Designing a minibinder against an Asp23/Gls24 family protein

The starting design is a 72-residue minibinder that lays a strand along a strand of its target, an Asp23/Gls24 family envelope stress response protein from Eubacteriales. All structures and changes in binding described here are predictions, not measurements.

Target: MSFANNNGIVQISDDVLVAIVQTATMEIDGVYSINSNLASEIIGRFGKKTAFKGINIFNEENKLIININLSIKQNYKILEVCENVQNKVKTAIENMTGLDIDKININVVSIELDKNKNLDKKED

Starting design: PAFYFELRFPNGDQITVFLDENAEDWDEEEIAAYLEAARDFIDEVEEEAESDDNFEFIVGYDDTTVTFEFRR

Predicted structure:
């Protein structure tokens, strides 16, 4: 993927961008997983693209649009967690690649019941 | 069909909370926990709006959307 930034043209593989986003996202307290609900079923069929495991990265006019599907741990504030992810990902991409980010979209697709392992889910 | 809440920040970032995209496989406790988290998210948005933030809150269902704007 080719980009022009403040210092010239940069070429970065989609897999590297996804790895940066994945790593930064999973560092945030309250993120249970990068979730692949409906999009994951489609991605599982495709098996690799930049829409990998709930992360989609697009280039629009030399700026990145990043979509992240998340499952968040119960008892965390969704707004706070998502804002932390957005800030962390933005900083990580800008620091490591120098690329401009247009926007980071978070999709919360489920809440994981951290404390419901008390057998609420399984019977007999 | 997806039912969702979406928050758009002035800098272009978005947060979307999908309510029933995967709920068909959830038991009642999982659904209740998700709805509680979604209600807490709405409460957080209202608190941010009182902090004089300028953002849009959108409620969507399938092909239909309703937009609420928070202004100073």
């Amino acid at each position: 993927m080719s980009f022009a930034n403040n210092n010239g043209i940069v070429q970065i593989s989609d897999d590297v961008l996804v790895a940066i986003v994945q790593t930064a996202t999973m560092e945030i307290d309250g993120v249970y997983s990068i979730n692949s609900n409906l999009a994951s079923e489609i991605i599982g069929r495709f098996g690799k693209k930049t829409a990998f495991k709930g992360i989609n990265i697009f280039n629009e006019e030399n700026k990145l649009i990043i979509n992240i599907n998340l499952s968040i741990k119960q008892n965390y504030k969704i707004l706070e967690v998502c804002e932390n992810v957005q800030n962390k990902v933005k900083t990580a991409i800008e620091n490591m690649t120098g690329l401009d980010i247009d926007k980071i979209n978070i999709n919360v697709v489920s809440i994981e019941l951290d404390k419901n392992k008390n057998l609420d889910k399984k019977e007999d | 069909p997806a039912f969702y809440f979406e928050l758009r920040f002035p800098n272009g970032d978005q947060i979307t909370v999908f309510l029933d995209e995967n709920a068909e496989d959830w038991d009642e406790e999982e659904i209740a926990a998700y709805l509680e988290a979604a209600r807490d998210f709405i409460d957080e948005v209202e608190e941010e709006a009182e902090s004089d933030d300028n953002f849009e809150f959108i409620v969507g269902y399938d092909d239909t959307t309703v937009t609420f704007e928070f202004r100073r």

The binder's second strand pairs with target Ile104, Ile106 and Val108 through backbone hydrogen bonds from Gln14, Thr16 and Phe18. Its Ile15 rests against target Cys82 and Gln86, and its Asp13 forms a salt bridge with target Lys90. The binder's first helix lies alongside, bringing Tyr34 to target Ile111, and Phe41 and Glu44 to target Ile78 and Leu79. Each mutant is made from, and compared with, the best design so far, which I call the template. Edits are always in the binder.

Let's begin with Asp13 to Glu, Ile15 to Arg, Glu44 to Ala and Val45 to Leu. Together they are predicted to hurt binding badly, and the template stands. The mutant has no reliable placement, so we can only reason from the old contacts. Arg15 would put a long, charged side chain against target Cys82, and Ala44 cannot hydrogen bond to the backbone of target Ile78 and Leu79 as Glu did. Either could be costly, but the four edits cannot be separated.

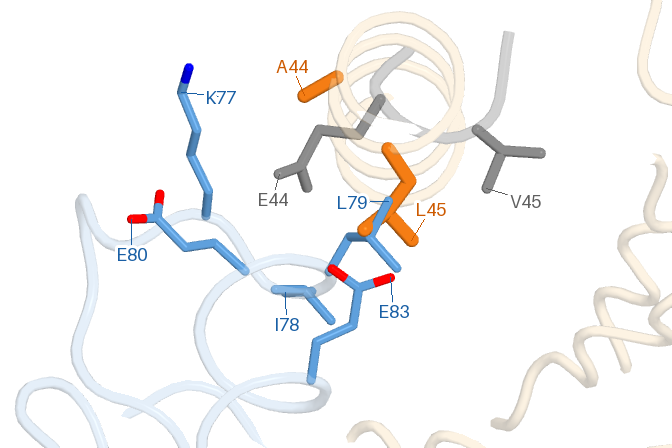
Glu44 to Ala and Val45 to Leu, laid onto the template's pose near target Lys77, Ile78 and Leu79, with old side chains gray, new ones orange and target residues blue. Only one of the repeated predictions is pictured each time, with dashes for its possible hydrogen bonds; some don't hold up in repeat predictions, and the text doesn't count them.

The form with Gln14 to Arg and Ile15 to Tyr is predicted to grip the target far less tightly and is set aside. It too finds no convincing pose. Both edits enlarge residues in the pairing strand, and a Tyr ring may not fit where Ile15 meets target Cys82 and Gln86.

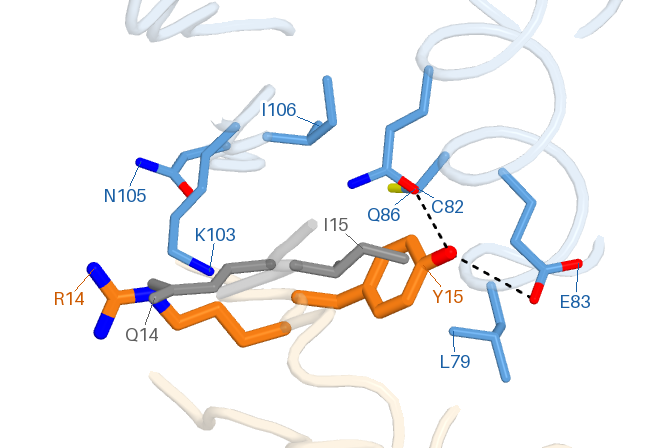
Gln14 to Arg and Ile15 to Tyr, with target Cys82, Gln86 and Asn105.

For Gly12 to Asp with Gln14 to Asp, the prediction is strongly unfavorable, so neither is kept. The complex cannot be modelled with confidence. Gly12 only grazed target Lys103 and Asn105, while Gln14 was part of the strand pairing. Asp is a poor strand former, and a run of them from 12 to 14 may distort this edge of the binder.

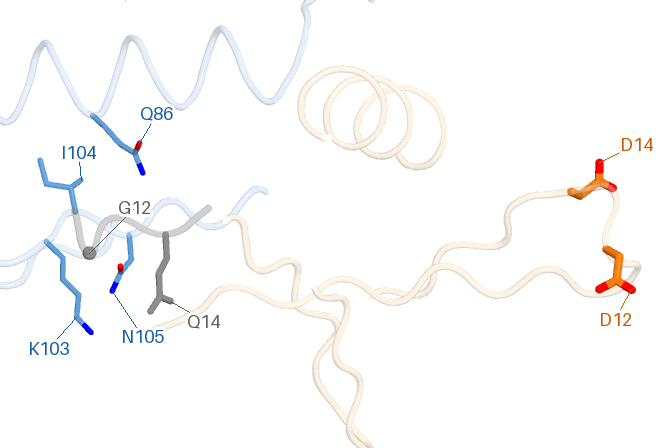
Gly12 to Asp and Gln14 to Asp, laid onto the template's pose beside target Lys103, Ile104 and Asn105.

Here Gln14 to Thr and Glu48 to Leu raise predicted binding, and this mutant becomes the template. Thr14 gives up the backbone bond to target Ile104 but keeps the one to Ile106, and adds a side-chain hydrogen bond to target Asn105. Its branched side chain also suits a strand. Leu48 still touches target Leu79, without the negative charge that Glu held close to target Glu83. Both changes make chemical sense, and either could account for the gain.

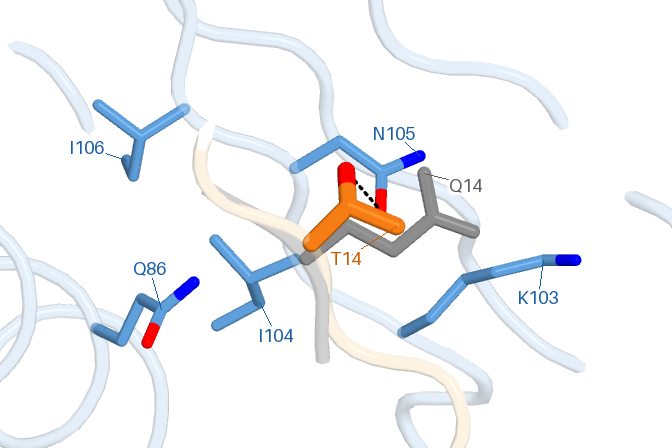
Gln14 to Thr, with target Ile104, Asn105 and Ile106.

If Pro1 to Asp and Asp13 to Asn are introduced, binding is expected to stay about the same, and the template is unchanged. Position 1 makes no lasting contact either way. Asn13 loses the salt bridge to target Lys90, but keeps the hydrogen bond to the backbone of target Ile104 and now also leans on that residue. The salt bridge looks dispensable.

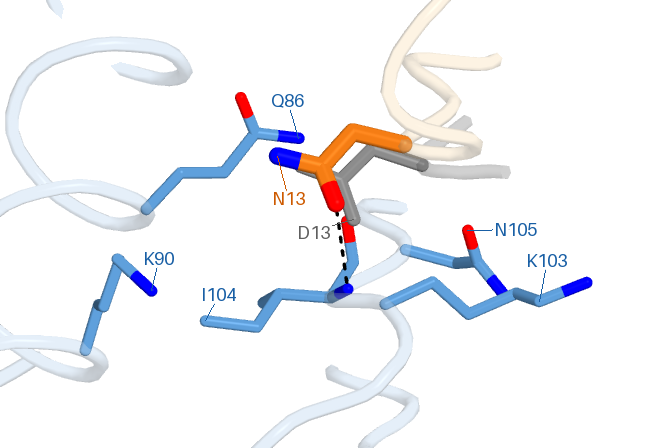
Asp13 to Asn, with target Gln86, Lys90 and Ile104.

Thr14 to Phe with Phe41 to Trp probably makes a much worse binder, by the prediction, and is dropped. No dependable pose emerges. Phe14 has no hydroxyl to offer target Asn105, and Trp41 may be too large for the spot Phe fills against target Ile78 and Leu79.

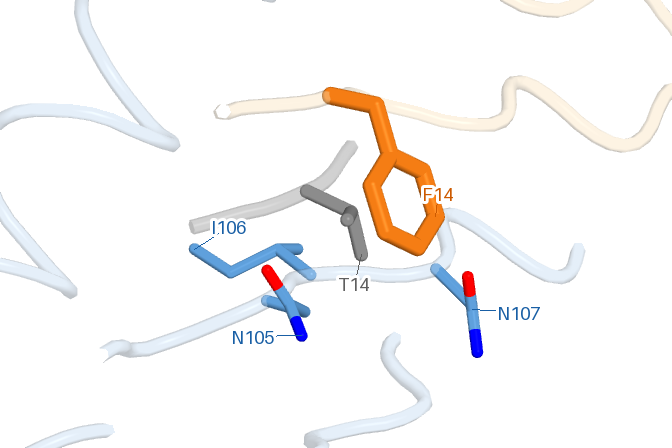
Thr14 to Phe, with target Asn105, Ile106 and Asn107.

Now take Ile15 to Leu and Thr16 to Tyr. They are predicted to hurt binding severely, and we stay with the template. The mutant's position on the target is uncertain. Ile15 sat against target Cys82 and Gln86, and Thr16 paired with target Ile106 and Val108. Both are beta-branched, so replacing them together may loosen the strand as well as alter its fit.

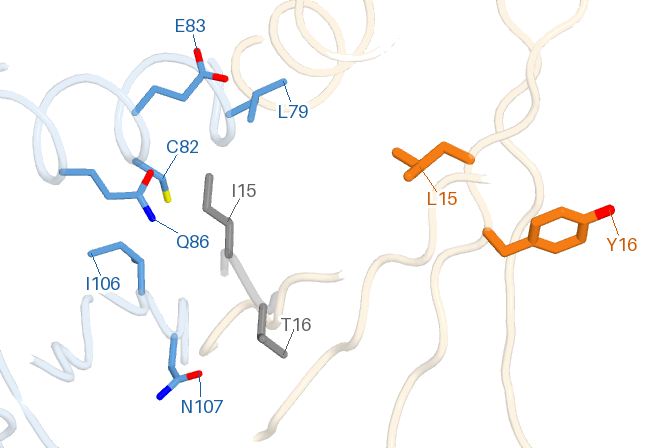
Ile15 to Leu and Thr16 to Tyr, laid onto the template's pose near target Cys82, Gln86, Ile106 and Asn107.

The form carrying Pro1 to Asp and Val17 to Leu should grip about as tightly in the model, so it does not replace the template. Leu17 touches target Ile78 and Val108, just as Val does in the template, which suggests room for either aliphatic residue. Some contacts elsewhere lapse at no evident cost, including binder Glu30's salt bridge with target Lys115.

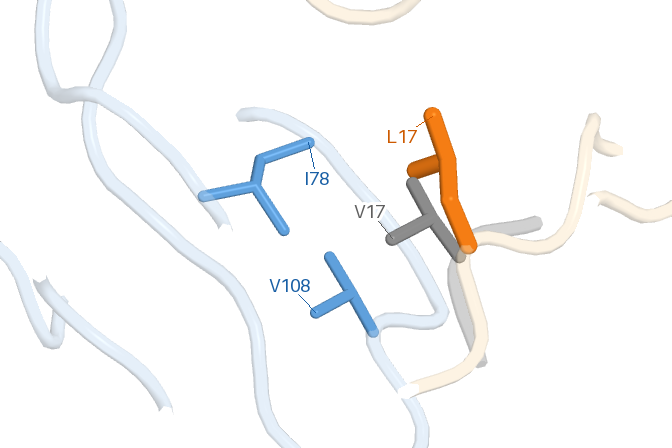
Val17 to Leu, with target Ile78 and Val108.

Asp13 to Ser with Thr14 to Lys has essentially no predicted effect and is not taken forward. Ser13 loses contact with target Gln86 and Lys90 but retains the hydrogen bond to the backbone of target Ile104. Lys14 loses Thr's side-chain bond to target Asn105, yet still lies against it and pairs with target Ile106. The bonds involving backbone seem to matter most here, and length or positive charge at 14 is not in itself a problem.

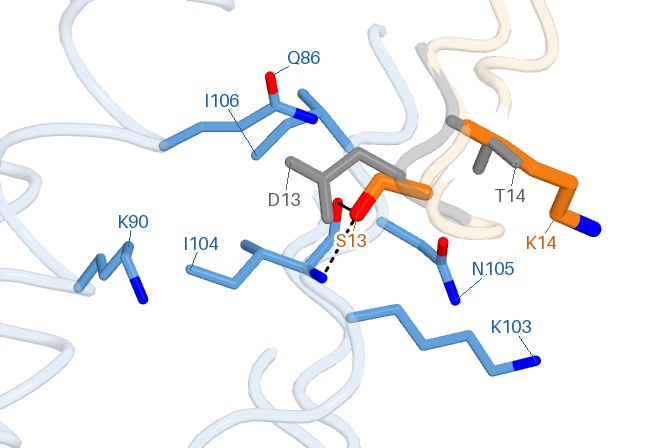
Asp13 to Ser and Thr14 to Lys, with target Gln86, Lys90, Ile104 and Asn105.

Here Thr16 to Lys and Phe41 to Lys sharply lower predicted binding, and both are discarded. There is no trustworthy pose to inspect. Lys41 would bring a charge to the greasy surface of target Ile78 and Leu79, and Lys16 replaces a good strand former in the middle of the pairing. Either may be responsible.

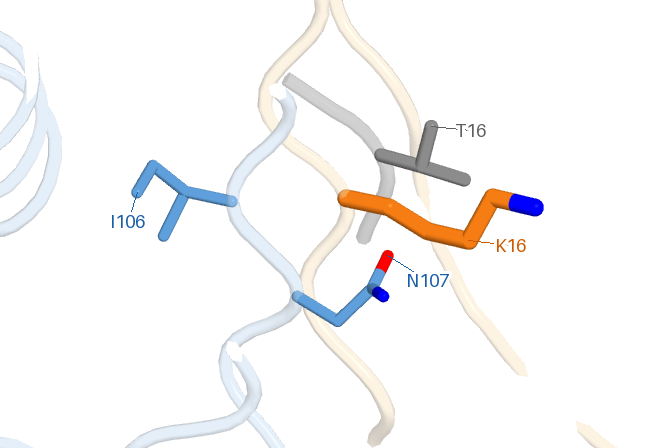
Thr16 to Lys, with target Ile106 and Asn107.

With Ala2 to Ile and Asp53 to Arg, binding is expected to improve, and this is the new template. Neither loop position had a stable contact before. Now Ile2 reaches target Glu41, and Arg53 forms a salt bridge with target Glu83. The gain plausibly comes from widening the interface, though the shares are unknown. It arrives even as binder Leu48 slips off target Leu79 and binder Glu30 parts from target Lys115.

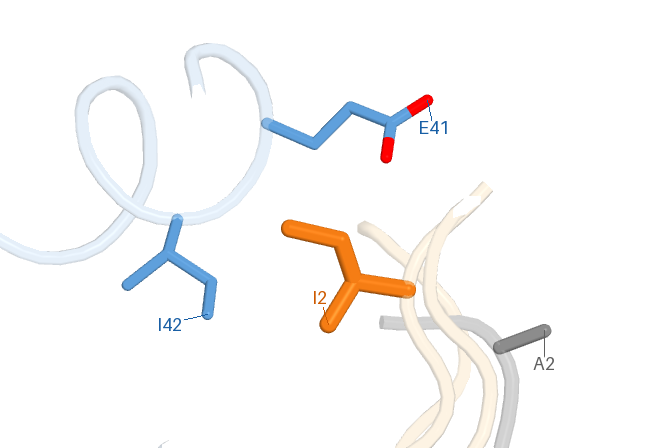
Ala2 to Ile, with target Glu41 and Ile42.

Asp13 to Asn, Val17 to Leu, Asp20 to Pro and Asn22 to Tyr together give what is probably a better binder in the model, and all four enter the template. Asn13 and Leu17 make the contacts they made in earlier, neutral mutants, while Pro20 and Tyr22 have no consistent contact with the target. Binder Ile2 picks up target Ile42, and binder Phe41 loses target Leu79. These contacts do not really explain the gain. Pro20 might stiffen its loop, but that is conjecture.

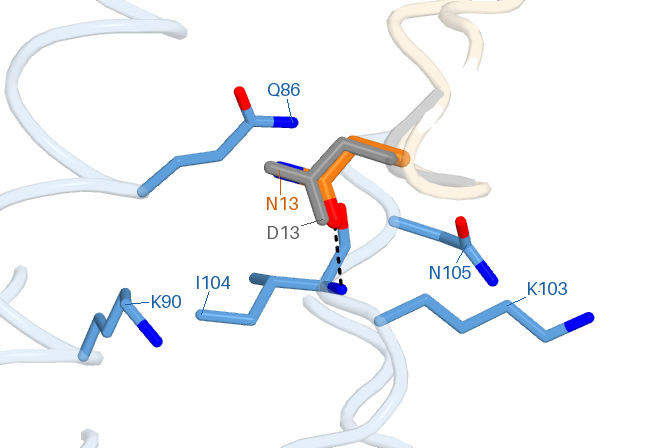
Asp13 to Asn, with target Gln86, Lys90 and Ile104.

Consider Pro1 to Asp and Phe18 to Tyr. The pair is predicted to hurt binding, so the template holds. In the template, Phe18 nestles against target Ile42, Arg45, Phe46 and Asn107. Tyr keeps the backbone pairing with target Val108, but of those neighbors it touches only Asn107, and binder Tyr34 loses its hydrogen bond to the backbone of target Ile111. Since Asp1 makes no contact and appeared in neutral mutants, I suspect the added hydroxyl suits this largely hydrophobic site poorly.

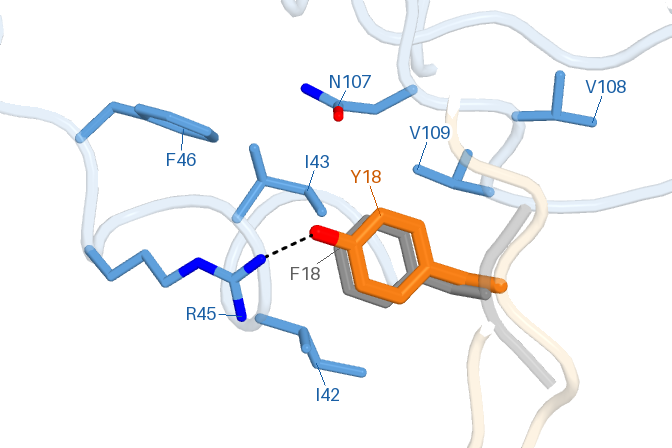
Phe18 to Tyr, with target Ile42, Arg45, Phe46 and Asn107.

The form with Phe9 to Leu and Ala33 to Met has a weaker computed grip and is left behind. Position 9 only brushes the target before and after. Met33 adds target Gln74 and Ile111 to Ala's contact with Leu113, while binder Phe18 loses target Ile42. More contact at 33 is thus no guarantee of a gain. The smaller Leu9 may disturb the binder's own packing, but the cause is unclear.

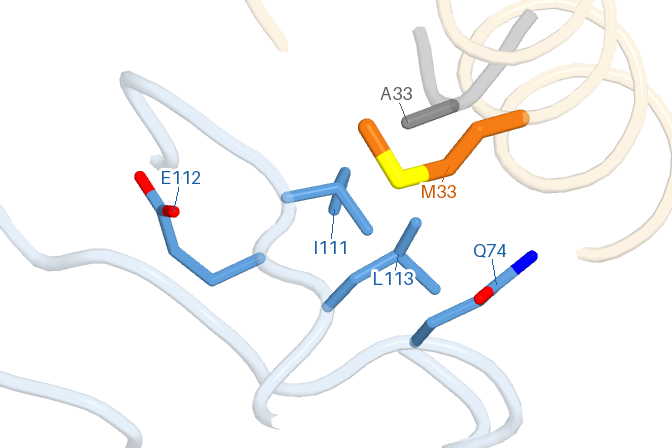
Ala33 to Met, with target Gln74, Ile111 and Leu113.

For Phe18 to Met, Asp27 to Lys, Glu29 to Leu and Glu44 to Leu, the prediction is very unfavorable, and none is retained. Met18 keeps its backbone pairing but leaves target Ile42, Arg45 and Phe46, lying on Val108 and Val109 instead. Binder Ile2 also loses target Glu41 and Ile42. Leu44 still touches target Leu79 but cannot make Glu's hydrogen bonds to the backbone of target Ile78, Leu79 and Glu80. Lys27 makes no contact, and Leu29 only skims target Leu113 and Asn118, so the changes at 18 and 44 are the likelier causes.

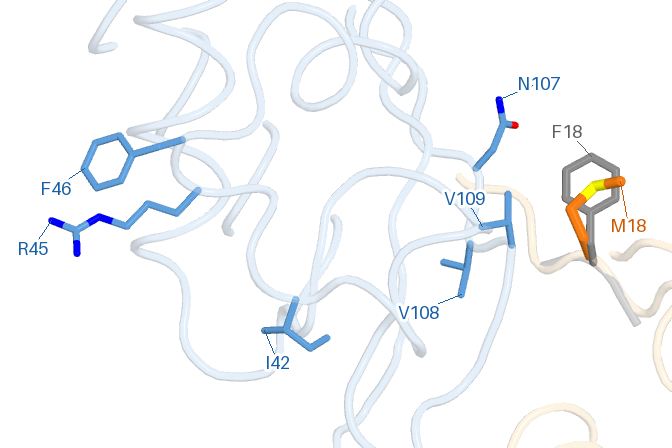
Phe18 to Met, with target Ile42, Arg45, Phe46, Val108 and Val109.

Here Tyr34 to Gln and Glu44 to Phe lower predicted binding, leaving the template in place. Tyr34 covered target Ser110 and Ile111 and hydrogen bonded to the latter's backbone, whereas Gln makes no sustained contact. Phe44 keeps only target Leu79. Glu44 appears to cap the start of a target helix, where exposed backbone amides welcome a carboxylate, and a hydrocarbon ring cannot do that. Either loss could explain the result.

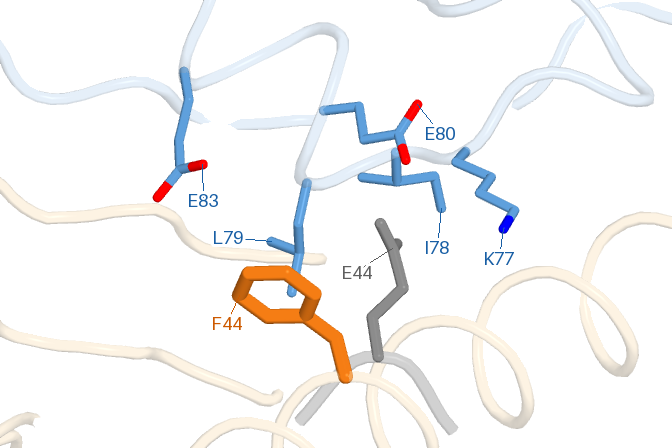
Glu44 to Phe, with target Lys77, Ile78, Leu79 and Glu80.

If Glu29 to Trp and Ala33 to Lys go in, predicted binding stays about level, and the template is kept. Trp29 trades target Asn118 for Lys115. Lys33 keeps target Leu113, adds Ile111 and hydrogen bonds to its backbone, while binder Glu30 loses target Leu113. This edge evidently has room for larger side chains but shows no net reward for them.

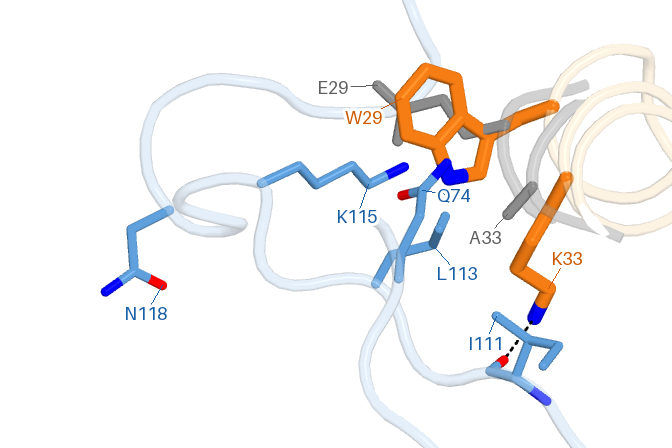
Glu29 to Trp and Ala33 to Lys, with target Ile111, Leu113, Lys115 and Asn118.

The best design overall carries Ala2 to Ile, Asp13 to Asn, Gln14 to Thr, Val17 to Leu, Asp20 to Pro, Asn22 to Tyr, Glu48 to Leu and Asp53 to Arg. It is predicted to bind far better than the start, with a confidently modelled interface.

Final design: PIFYFELRFPNGNTITLFLPEYAEDWDEEEIAAYLEAARDFIDEVEELAESDRNFEFIVGYDDTTVTFEFRR

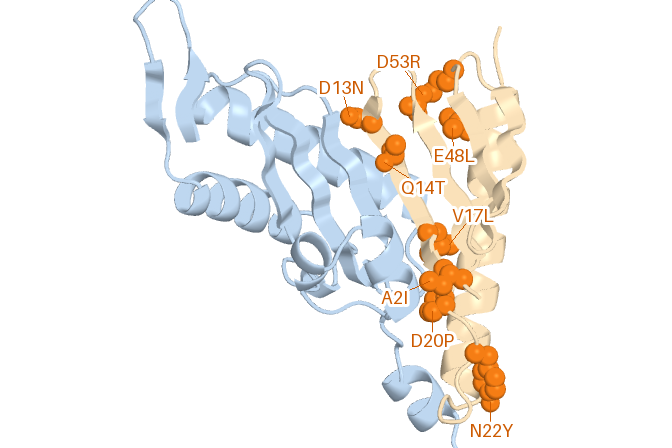
The whole final complex, with the target pale blue, the binder pale orange and side chains that differ from the start as orange spheres.

The predictions favor a binder that pairs an undisturbed strand with target residues 104 to 108. On that strand they favor a small polar residue at 13 that can bond to the backbone of target Ile104, and Thr at 14, though Lys is tolerated. Ile15 and Thr16 are best left in place, with Val or Leu at 17 against target Ile78 and Val108, and Phe at 18 against target Ile42, Arg45 and Phe46. On the binder's helix they favor Tyr34 at target Ile111, Phe41 at target Ile78, and Glu44 bonding to the backbone of target residues 78 to 80. At the margins they favor a hydrophobic residue at binder position 2, and a neutral 48 and positive 53 near target Glu83.

The things to avoid are bulky or charged replacements at binder positions 15, 16 and 41, losing the plain Phe ring at 18, and swapping Glu44 for a nonpolar residue. Because every mutant combines edits, these are patterns across the predictions, and no single substitution has been tested alone.